Tuning a nanobody against a bacterial DUF1330 protein

The surface covered by this nanobody spanned a helical stretch of the target, the strands beside it and a short, glycine-rich loop. The target was a DUF1330 domain-containing protein from bacteria, possibly just one domain of it. Nothing here was measured: every structure and every outcome was a prediction.

Target sequence: MSVYCIGRLTIRDPSWLEEYGPPTQDLVEKHGGRYLVRGGAMEQREGEGPLPDSMVMLEFPTKEQAIAWHEDPDYAPLRALRDSGSSLDFVLVEGTD

Starting nanobody: QVQLVESGGGSVQAGGSLRLSCAASGNTLSVGVYGWFRQAPGKEREGVAALLTFINKPYYADSVKGRFTVSLDNAKNTVYLQMNSLKPEDTALYYCAARFYLREDDMLDASKYKYWGQGTQVTVSA

Predicted complex (target, then binder):
């Protein structure tokens, strides 16, 4: 059963993206995941709450792989780098397949 | 790794509109910034507009602000430049360019871009 990681970012300063992006993509792929969404235009179709500055969505084949990625020691410094310029709300949700 | 192909150029009278398209293919996950540049005969290539895709934030040269709009269709991997209220001074060969990331101060600096299209001609007559 696939697992989806859904993130909503508030970005104070995007300068961290250059050093964060490529290594994080490599770590996601190392653990069998892939990006389904990595930023882009958002269109609010319902609701009146504020949109985040950016959204990300990852897919992993299993929950264990998603957690292994998130807890990979190599990800810790990248998480700290992301946090230096942004705030993230990040959830894992199991798919229906 | 990334190929860019522009289209949509042509001839138009002053005050008219054109929409340029830039179709990206290949490893498009390695792209985070798209830029539009132009070069008139005898002049240096200059930045026109750019889009930092991760936060969907556009950047414009002062000379086109309010007249041009950059946007991205993620599903088609195609970036657009909508050009309104065109002037003879906008006549140039227009190029699409791309890079993974650029600082805000570098968004309109052609020397910082990695991937380039072949260009599409825009001609604006008085």
């Amino acid at each position: 059963m696939s697992v989806y990681c859904i993130g909503r970012l508030t970005i104070r300063d995007p300068s961290w993206l250059e050093e964060y992006g490529p290594p994080t993509q490599d770590l996601v792929e190392k653990h069998g995941g892939r990006y389904l969404v990595r930023g882009g235009a958002m269109e609010q179709r319902e609701g009146e709450g504020p949109l985040p500055d950016s959204m990300v969505m990852l897919e992993f084949p299993t929950k264990e792989q998603a957690i292994a990625w998130h807890e990979d020691p190599d990800y810790a410094p990248l998480r700290a780098l992301r946090d230096s310029g942004s705030s993230l709300d990040f959830v894992l949700v199991e798919g229906t397949d | 790794q990334v190929q860019l192909v522009e289209s949509g150029g042509g001839s138009v009278q002053a005050g008219g509109s054109l929409r340029l398209s830039c179709a990206a293919s290949g490893n498009t996950l390695s792209v985070g910034v798209y830029g539009w540049f132009r070069q008139a005969p005898g002049k240096e290539r200059e930045g026109v507009a750019a889009l930092l895709t991760f936060i969907n934030k556009p950047y414009y040269a002062d000379s086109v602000k309010g007249r041009f709009t950059v946007s991205l269709d993620n599903a088609k991997n195609t970036v657009y430049l909508q050009m309104n209220s065109l002037k003879p001074e906008d006549t140039a060969l227009y190029y699409c360019a791309a890079r993974f990331y650029l600082r805000e101060d570098d968004m309109l600096d052609a020397s910082k871009y990695k991937y380039w299209g072949q260009g599409t001609q825009v001609t604006v007559s008085a």

Residues are numbered sequentially along each chain, not by an antibody scheme. The nanobody reached the target with all three binding loops, CDR1, CDR2 and CDR3. A script chose the mutations, and each trial was built on and compared with the best design so far, initially the starting nanobody.

Trial 1. The pair p.Val31Thr in CDR1 and p.Phe54Ile in CDR2 was far inferior by the score. The binder's Val31 had made a backbone hydrogen bond to target Arg38, while its Phe54 had nestled among target Leu9, Ile11, Leu17, Arg38, Gly39, Ser54 and Val56. Isoleucine may have been too small for that largely hydrophobic pocket, but the variant could not be placed reliably and neither mutation was isolated.

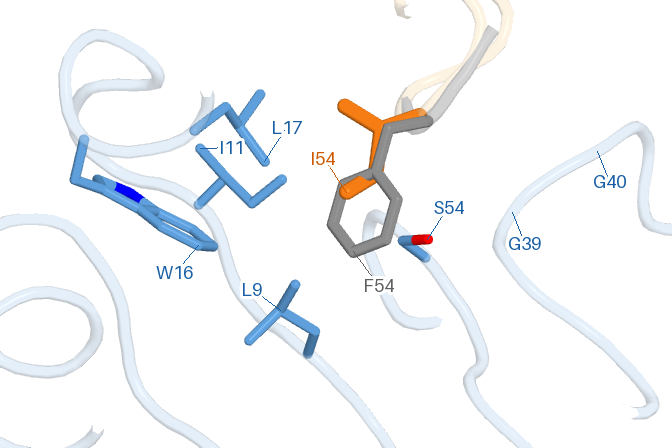
The p.Phe54Ile mutation near target Leu9, Ile11, Leu17 and Ser54, with the old side chain gray, the new one orange and target residues blue. Each close-up shows one of several predicted models, with close polar atoms joined by dashes; only those that persist from model to model count as bonds in the text.

Trial 2. On its own, p.Ile55Lys in CDR2 was predicted to be very harmful. The binder's Ile55 had rested against target Ile11, and with lysine no trustworthy complex emerged. A charged, flexible side chain was probably a poor partner for that nonpolar spot.

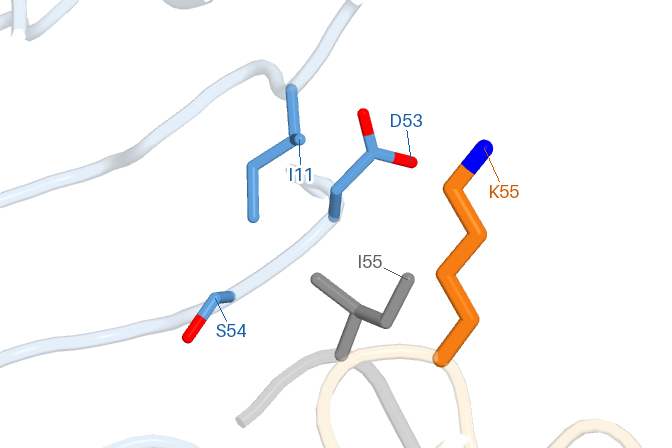
The p.Ile55Lys mutation with target Ile11, Asp53 and Ser54.

Trial 3. Combining p.Phe54Ile with p.Arg99Val and p.Phe100Tyr in CDR3 gave an inferior score. In the binder, Arg99 had lacked a steady partner, whereas Phe100 had lain along Glu18, Gly21 and Pro22 of the target's helical stretch. The new binding mode was uncertain, so the cost could not be divided between CDR3 and the loss of the pocket-filling ring.

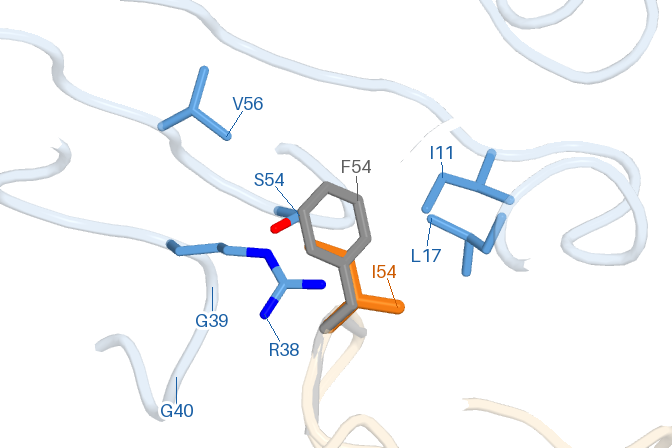
The p.Phe54Ile mutation among target Ile11, Leu17, Arg38 and Val56.

Trial 4. The single mutation p.Val31Glu was predicted to be harmful. An acid near target Arg38 might look attractive, but the binder's Val31 had bonded to that arginine through its backbone, which glutamate also has. The old contact did not explain the result, and the model offered no dependable new one.

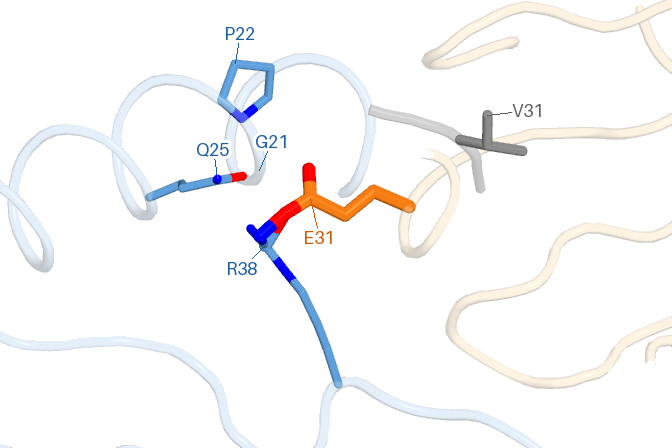
The p.Val31Glu mutation with target Gln25 and Arg38.

Trial 5. Together, p.Phe54Ile and p.Phe100Ile were far inferior by the score. Flat rings that had occupied the target's pocket and covered its Gly21 and Pro22 both became smaller, branched side chains. Losing both surfaces at once may have been too much, though no convincing pose was available to show it.

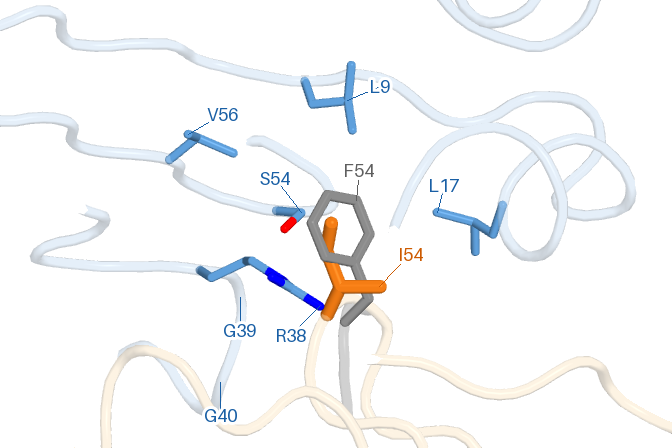
The p.Phe54Ile mutation near target Leu9, Leu17 and Val56.

Trial 6. The CDR3 mutations p.Phe100His and p.Tyr101Gln were predicted to do great harm. The binder's Tyr101 had spread over target Pro14, Ser15, Leu17 and Glu18, next to the patch under Phe100. Smaller, more polar residues plausibly covered this helical face less well, but the variant's position remained unresolved.

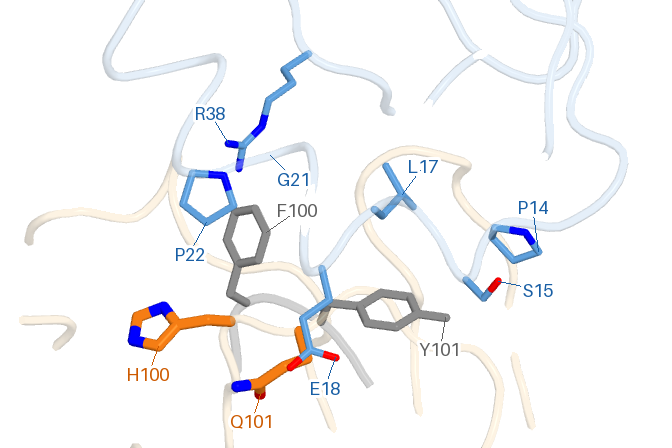
The p.Phe100His and p.Tyr101Gln mutations, laid onto the earlier design's pose, with target Pro14, Leu17, Glu18 and Pro22.

Trial 7. With p.Phe54Ile, p.Phe100Leu and p.Tyr101Ser, the design scored as far inferior. The binder gave up the aromatic side chains that had met both the pocket and the helical face, and serine could hardly match tyrosine's reach. Lost packing was a likely cause, unconfirmed by any reliable structure.

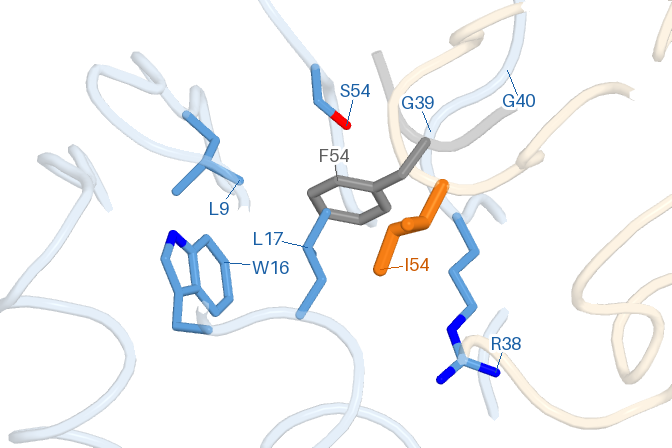
The p.Phe54Ile mutation with target Leu9, Trp16, Leu17 and Arg38.

Trial 8. The set p.Val31Ile, p.Thr53Asp and p.Tyr101Trp was predicted to be strongly harmful. In CDR2, the binder's Thr53 had shared a backbone-to-backbone hydrogen bond with target Gly40. Added bulk at binder positions 31 and 101, or the new charge at 53, could have upset the fit, but the modelled complex was too doubtful to tell.

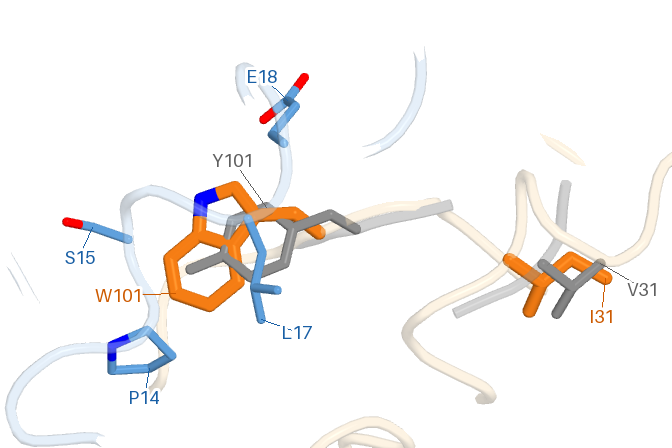
The p.Tyr101Trp and p.Val31Ile mutations with target Pro14, Ser15, Leu17 and Glu18.

Trial 9. Pairing p.Ile55Tyr with p.Tyr101Asn proved far inferior by the score. A large ring replaced the binder's compact contact with target Ile11, and a short amide replaced its broad contact around target Pro14. Either could have been a mismatch, and no credible arrangement of the chains was found.

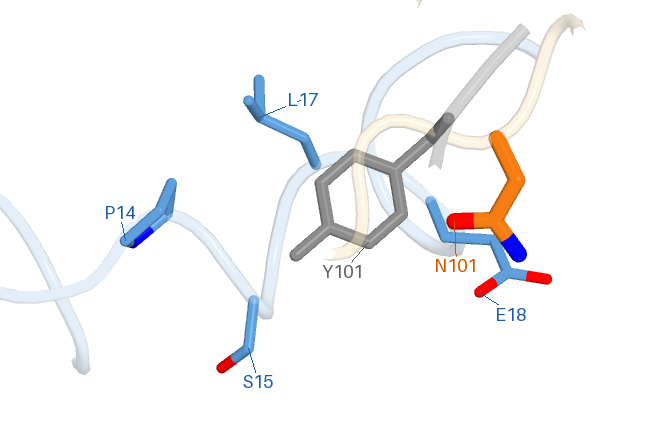
The p.Tyr101Asn mutation, laid onto the earlier design's pose, with target Pro14, Ser15, Leu17 and Glu18.

Trial 10. Three adjacent CDR2 mutations, p.Thr53Ile, p.Phe54Tyr and p.Ile55Leu, were predicted to be very harmful as a group. The original residues had met target Gly40, the pocket and Ile11, respectively. Tyrosine's hydroxyl may have been awkward in nonpolar surroundings, but the pose was unreliable and the effects inseparable. The starting nanobody remained the best design so far.

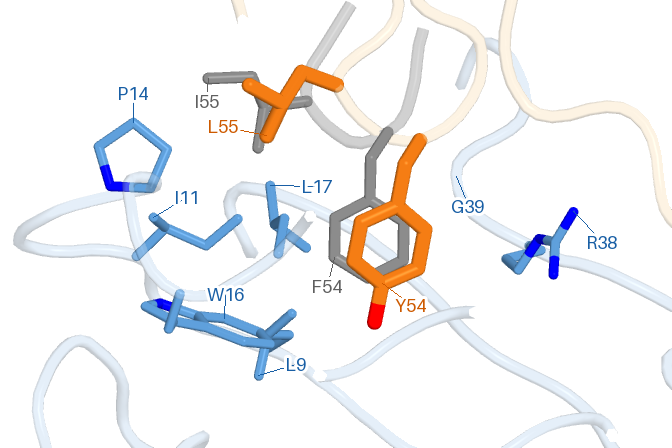
The p.Phe54Tyr and p.Ile55Leu mutations near target Leu9, Ile11, Pro14 and Leu17.

Trial 11. In CDR1, p.Gly32Phe was far superior by the score. Glycine had made no steady contact, whereas the new ring lay against target Leu17, Gly21 and Arg38. The binder's Leu29 also reached target Tyr35, and its Ser30 touched target Pro22 and hydrogen-bonded to the Gly21 backbone, although binder Phe100 left Gly21. The ring seemed to fill a vacant space and settle the loop around it. This mutation was carried forward.

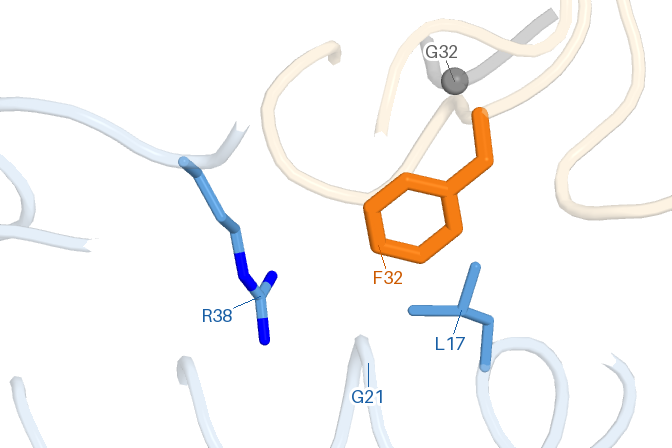
The p.Gly32Phe mutation with target Leu17, Gly21 and Arg38.

Trial 12. Adding p.Leu52Phe in CDR2 and p.Lys112Glu in CDR3 was predicted to be helpful. The binder's Leu52 had touched target Pro14, and phenylalanine extended that contact to Leu17. Position 112 had no steady target partner before or after. Binder Arg99 gained a salt bridge to target Glu18, while binder Ile55 and Tyr101 let go of target Ile11 and Leu17, respectively. Wider hydrophobic coverage was a plausible reason, though the mutations were not tested apart. Both were kept.

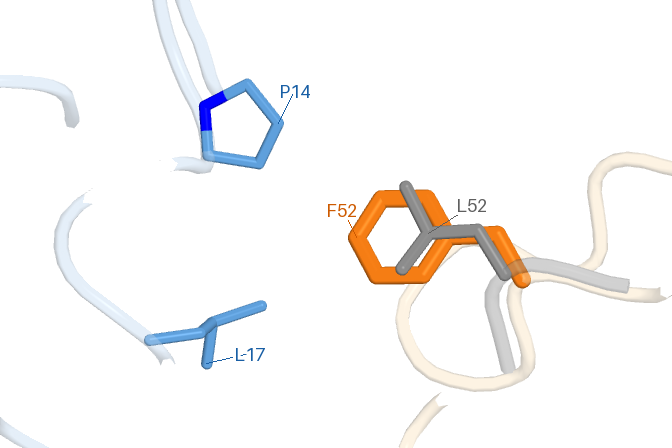
The p.Leu52Phe mutation with target Pro14 and Leu17.

Trial 13. The combination of p.Ile55Leu, p.Phe100Ile and, in CDR3, p.Arg103Asp came out far inferior by the score. Binder position 55 moved from target Asp53 to Ile11, and position 100 lost target Pro22. The binder's Arg103 had made no steady contact, but aspartate sat close to target Glu18, where like charges probably repelled. Binder Ser30 also lost target Gly21, Pro22 and Gln25. New contacts from binder Phe32 and Leu102 to the helical face apparently did not compensate.

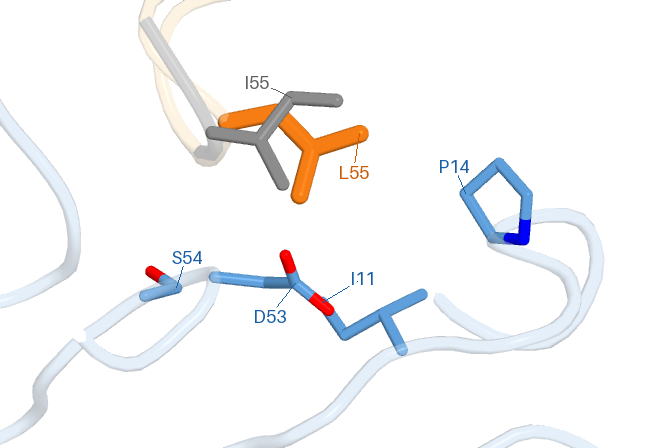
The p.Ile55Leu mutation with target Ile11, Pro14 and Asp53.

Trial 14. In CDR1, p.Ser30Asn was predicted to be harmful. Like serine, asparagine touched target Pro22 and hydrogen-bonded to Gln25 and Arg38, but it missed the bond to the Gly21 backbone. Binder Leu29 gained packing with target Arg38, while binder Phe100 slipped off Pro22. Serine's small hydroxyl seemed better sized for approaching the helix backbone.

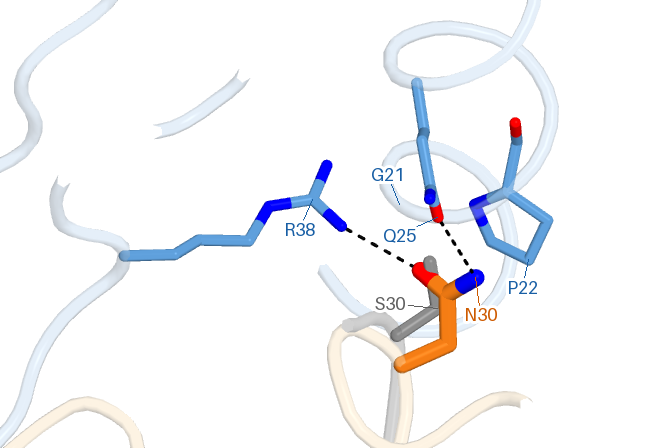
The p.Ser30Asn mutation with target Gly21, Pro22, Gln25 and Arg38.

Trial 15. Taken alone, p.Phe100Ile was far inferior by the score. The ring had rested on target Pro22, and isoleucine found no steady partner. Binder Ser30 again lost target Gly21, Pro22 and Gln25, although binder Phe32 picked up target Glu18 and binder Leu102 reached Leu17. With these particular neighbors, shrinking the CDR3 side chain appeared to unsettle CDR1 as well.

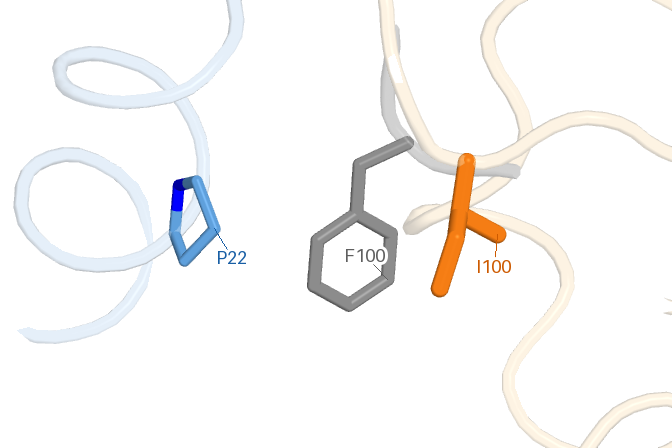
The p.Phe100Ile mutation beside target Pro22.

Trial 16. For p.Ile55Leu with p.Arg103Asp, the prediction was of great harm. Leucine kept the contact with target Asp53 and added Ile11, binder Leu102 gained target Pro14, and position 103 had no steady partner either way. Binder Ser30, however, lost target Gly21, Pro22 and Arg38. That loss may have mattered, but the contacts did not explain how these mutations caused it.

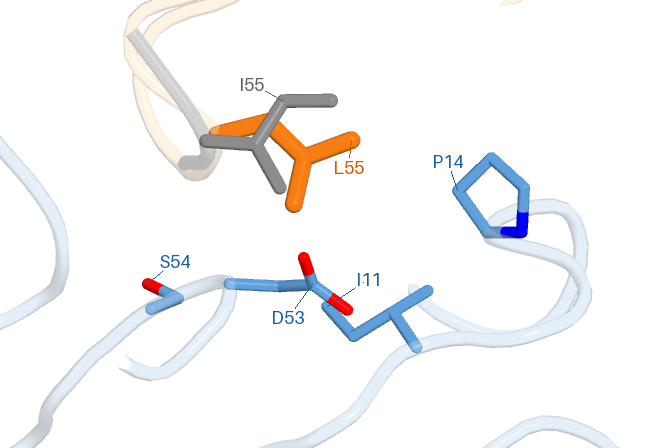
The p.Ile55Leu mutation near target Ile11, Asp53 and Ser54.

Trial 17. The trio p.Ile55Leu, p.Arg99Asn and p.Phe100Ile was superior by the score. Leucine touched target Ile11 as well as Asp53. Asparagine gave up the salt bridge to target Glu18, and the binder's Ile100 lay against that glutamate, where phenylalanine had touched Pro22. Binder Ser30 kept its bonds, though binder Phe54 lost target Leu9 and Ile11. Removing the arginine perhaps let isoleucine settle, since p.Phe100Ile alone had scored so poorly, but no single mutation could be credited. All three were carried forward.

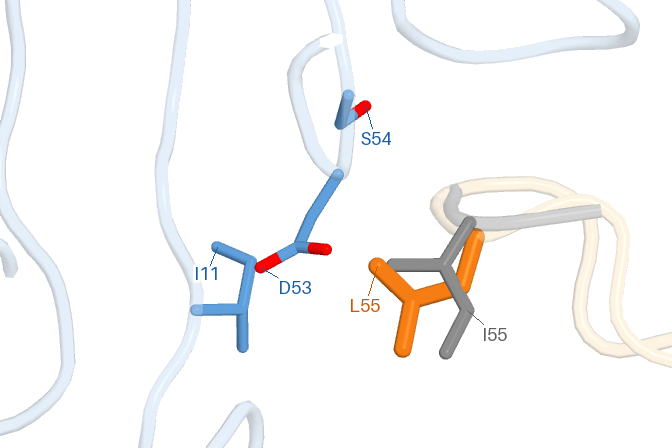
The p.Ile55Leu mutation with target Ile11, Asp53 and Ser54.

Trial 18. Introducing p.Ser30Thr, p.Phe54Ile and p.Arg103Pro was predicted to be harmful. Threonine touched target Pro22 and Gln25 but made none of serine's hydrogen bonds. Isoleucine kept target Leu17 and the backbone bond to target Ser54, yet lost the ring's packing with Trp16, Arg38, Gly39, Ser54 and Val56. Position 103 still had no steady contact. These losses probably outweighed new contacts from binder Phe32 to target Gly21 and binder Tyr101 to target Leu17.

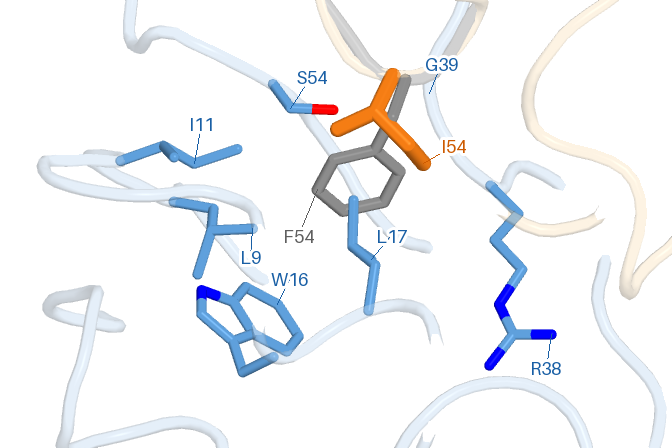
The p.Phe54Ile mutation among target Trp16, Leu17, Arg38 and Ser54.

The best design overall came from trial 17 and carried p.Gly32Phe, p.Leu52Phe, p.Ile55Leu, p.Arg99Asn, p.Phe100Ile and p.Lys112Glu. It was far superior to the start by the score, and its interface was modelled with confidence.

Final nanobody: QVQLVESGGGSVQAGGSLRLSCAASGNTLSVFVYGWFRQAPGKEREGVAALFTFLNKPYYADSVKGRFTVSLDNAKNTVYLQMNSLKPEDTALYYCAANIYLREDDMLDASEYKYWGQGTQVTVSA

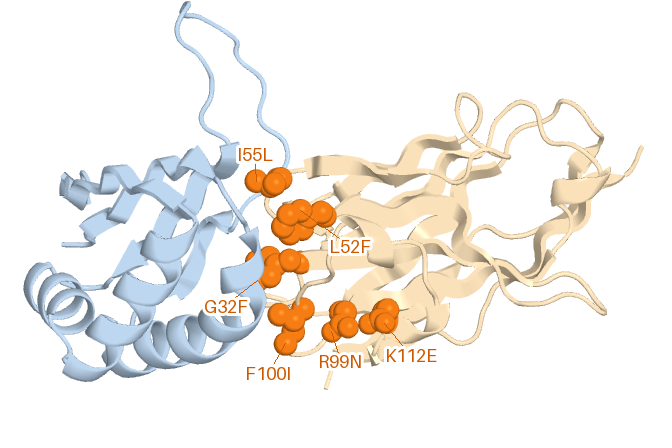
The whole final complex, with the target pale blue, the binder pale orange and the side chains that differ from the start as orange spheres.

The predictions favored a binder that surrounded target Leu17 with aromatic rings: Phe32 reaching toward Arg38, Phe52 over Pro14, and Phe54 in the pocket by Trp16 and Val56. Only Phe32 was tested alone. They also favored a small hydroxyl, Ser30, bonding to target Gly21, Gln25 and Arg38. Around this core, binder Leu29 covered target Gln25 and Tyr35, binder Leu55 offered an aliphatic side chain to Ile11, and binder Tyr101 covered Pro14, Ser15 and Glu18. Binder Thr53 and Asn56 held the target's Gly40 loop.

The predictions argued against a larger residue at binder position 30, glutamate at 31 and lysine at 55. Every variant that replaced Phe54 or Tyr101, or put aspartate at 103, also scored lower, though always with other mutations present. Position 100 depended on context: the predictions favored isoleucine there only in the company of Asn99 and Leu55.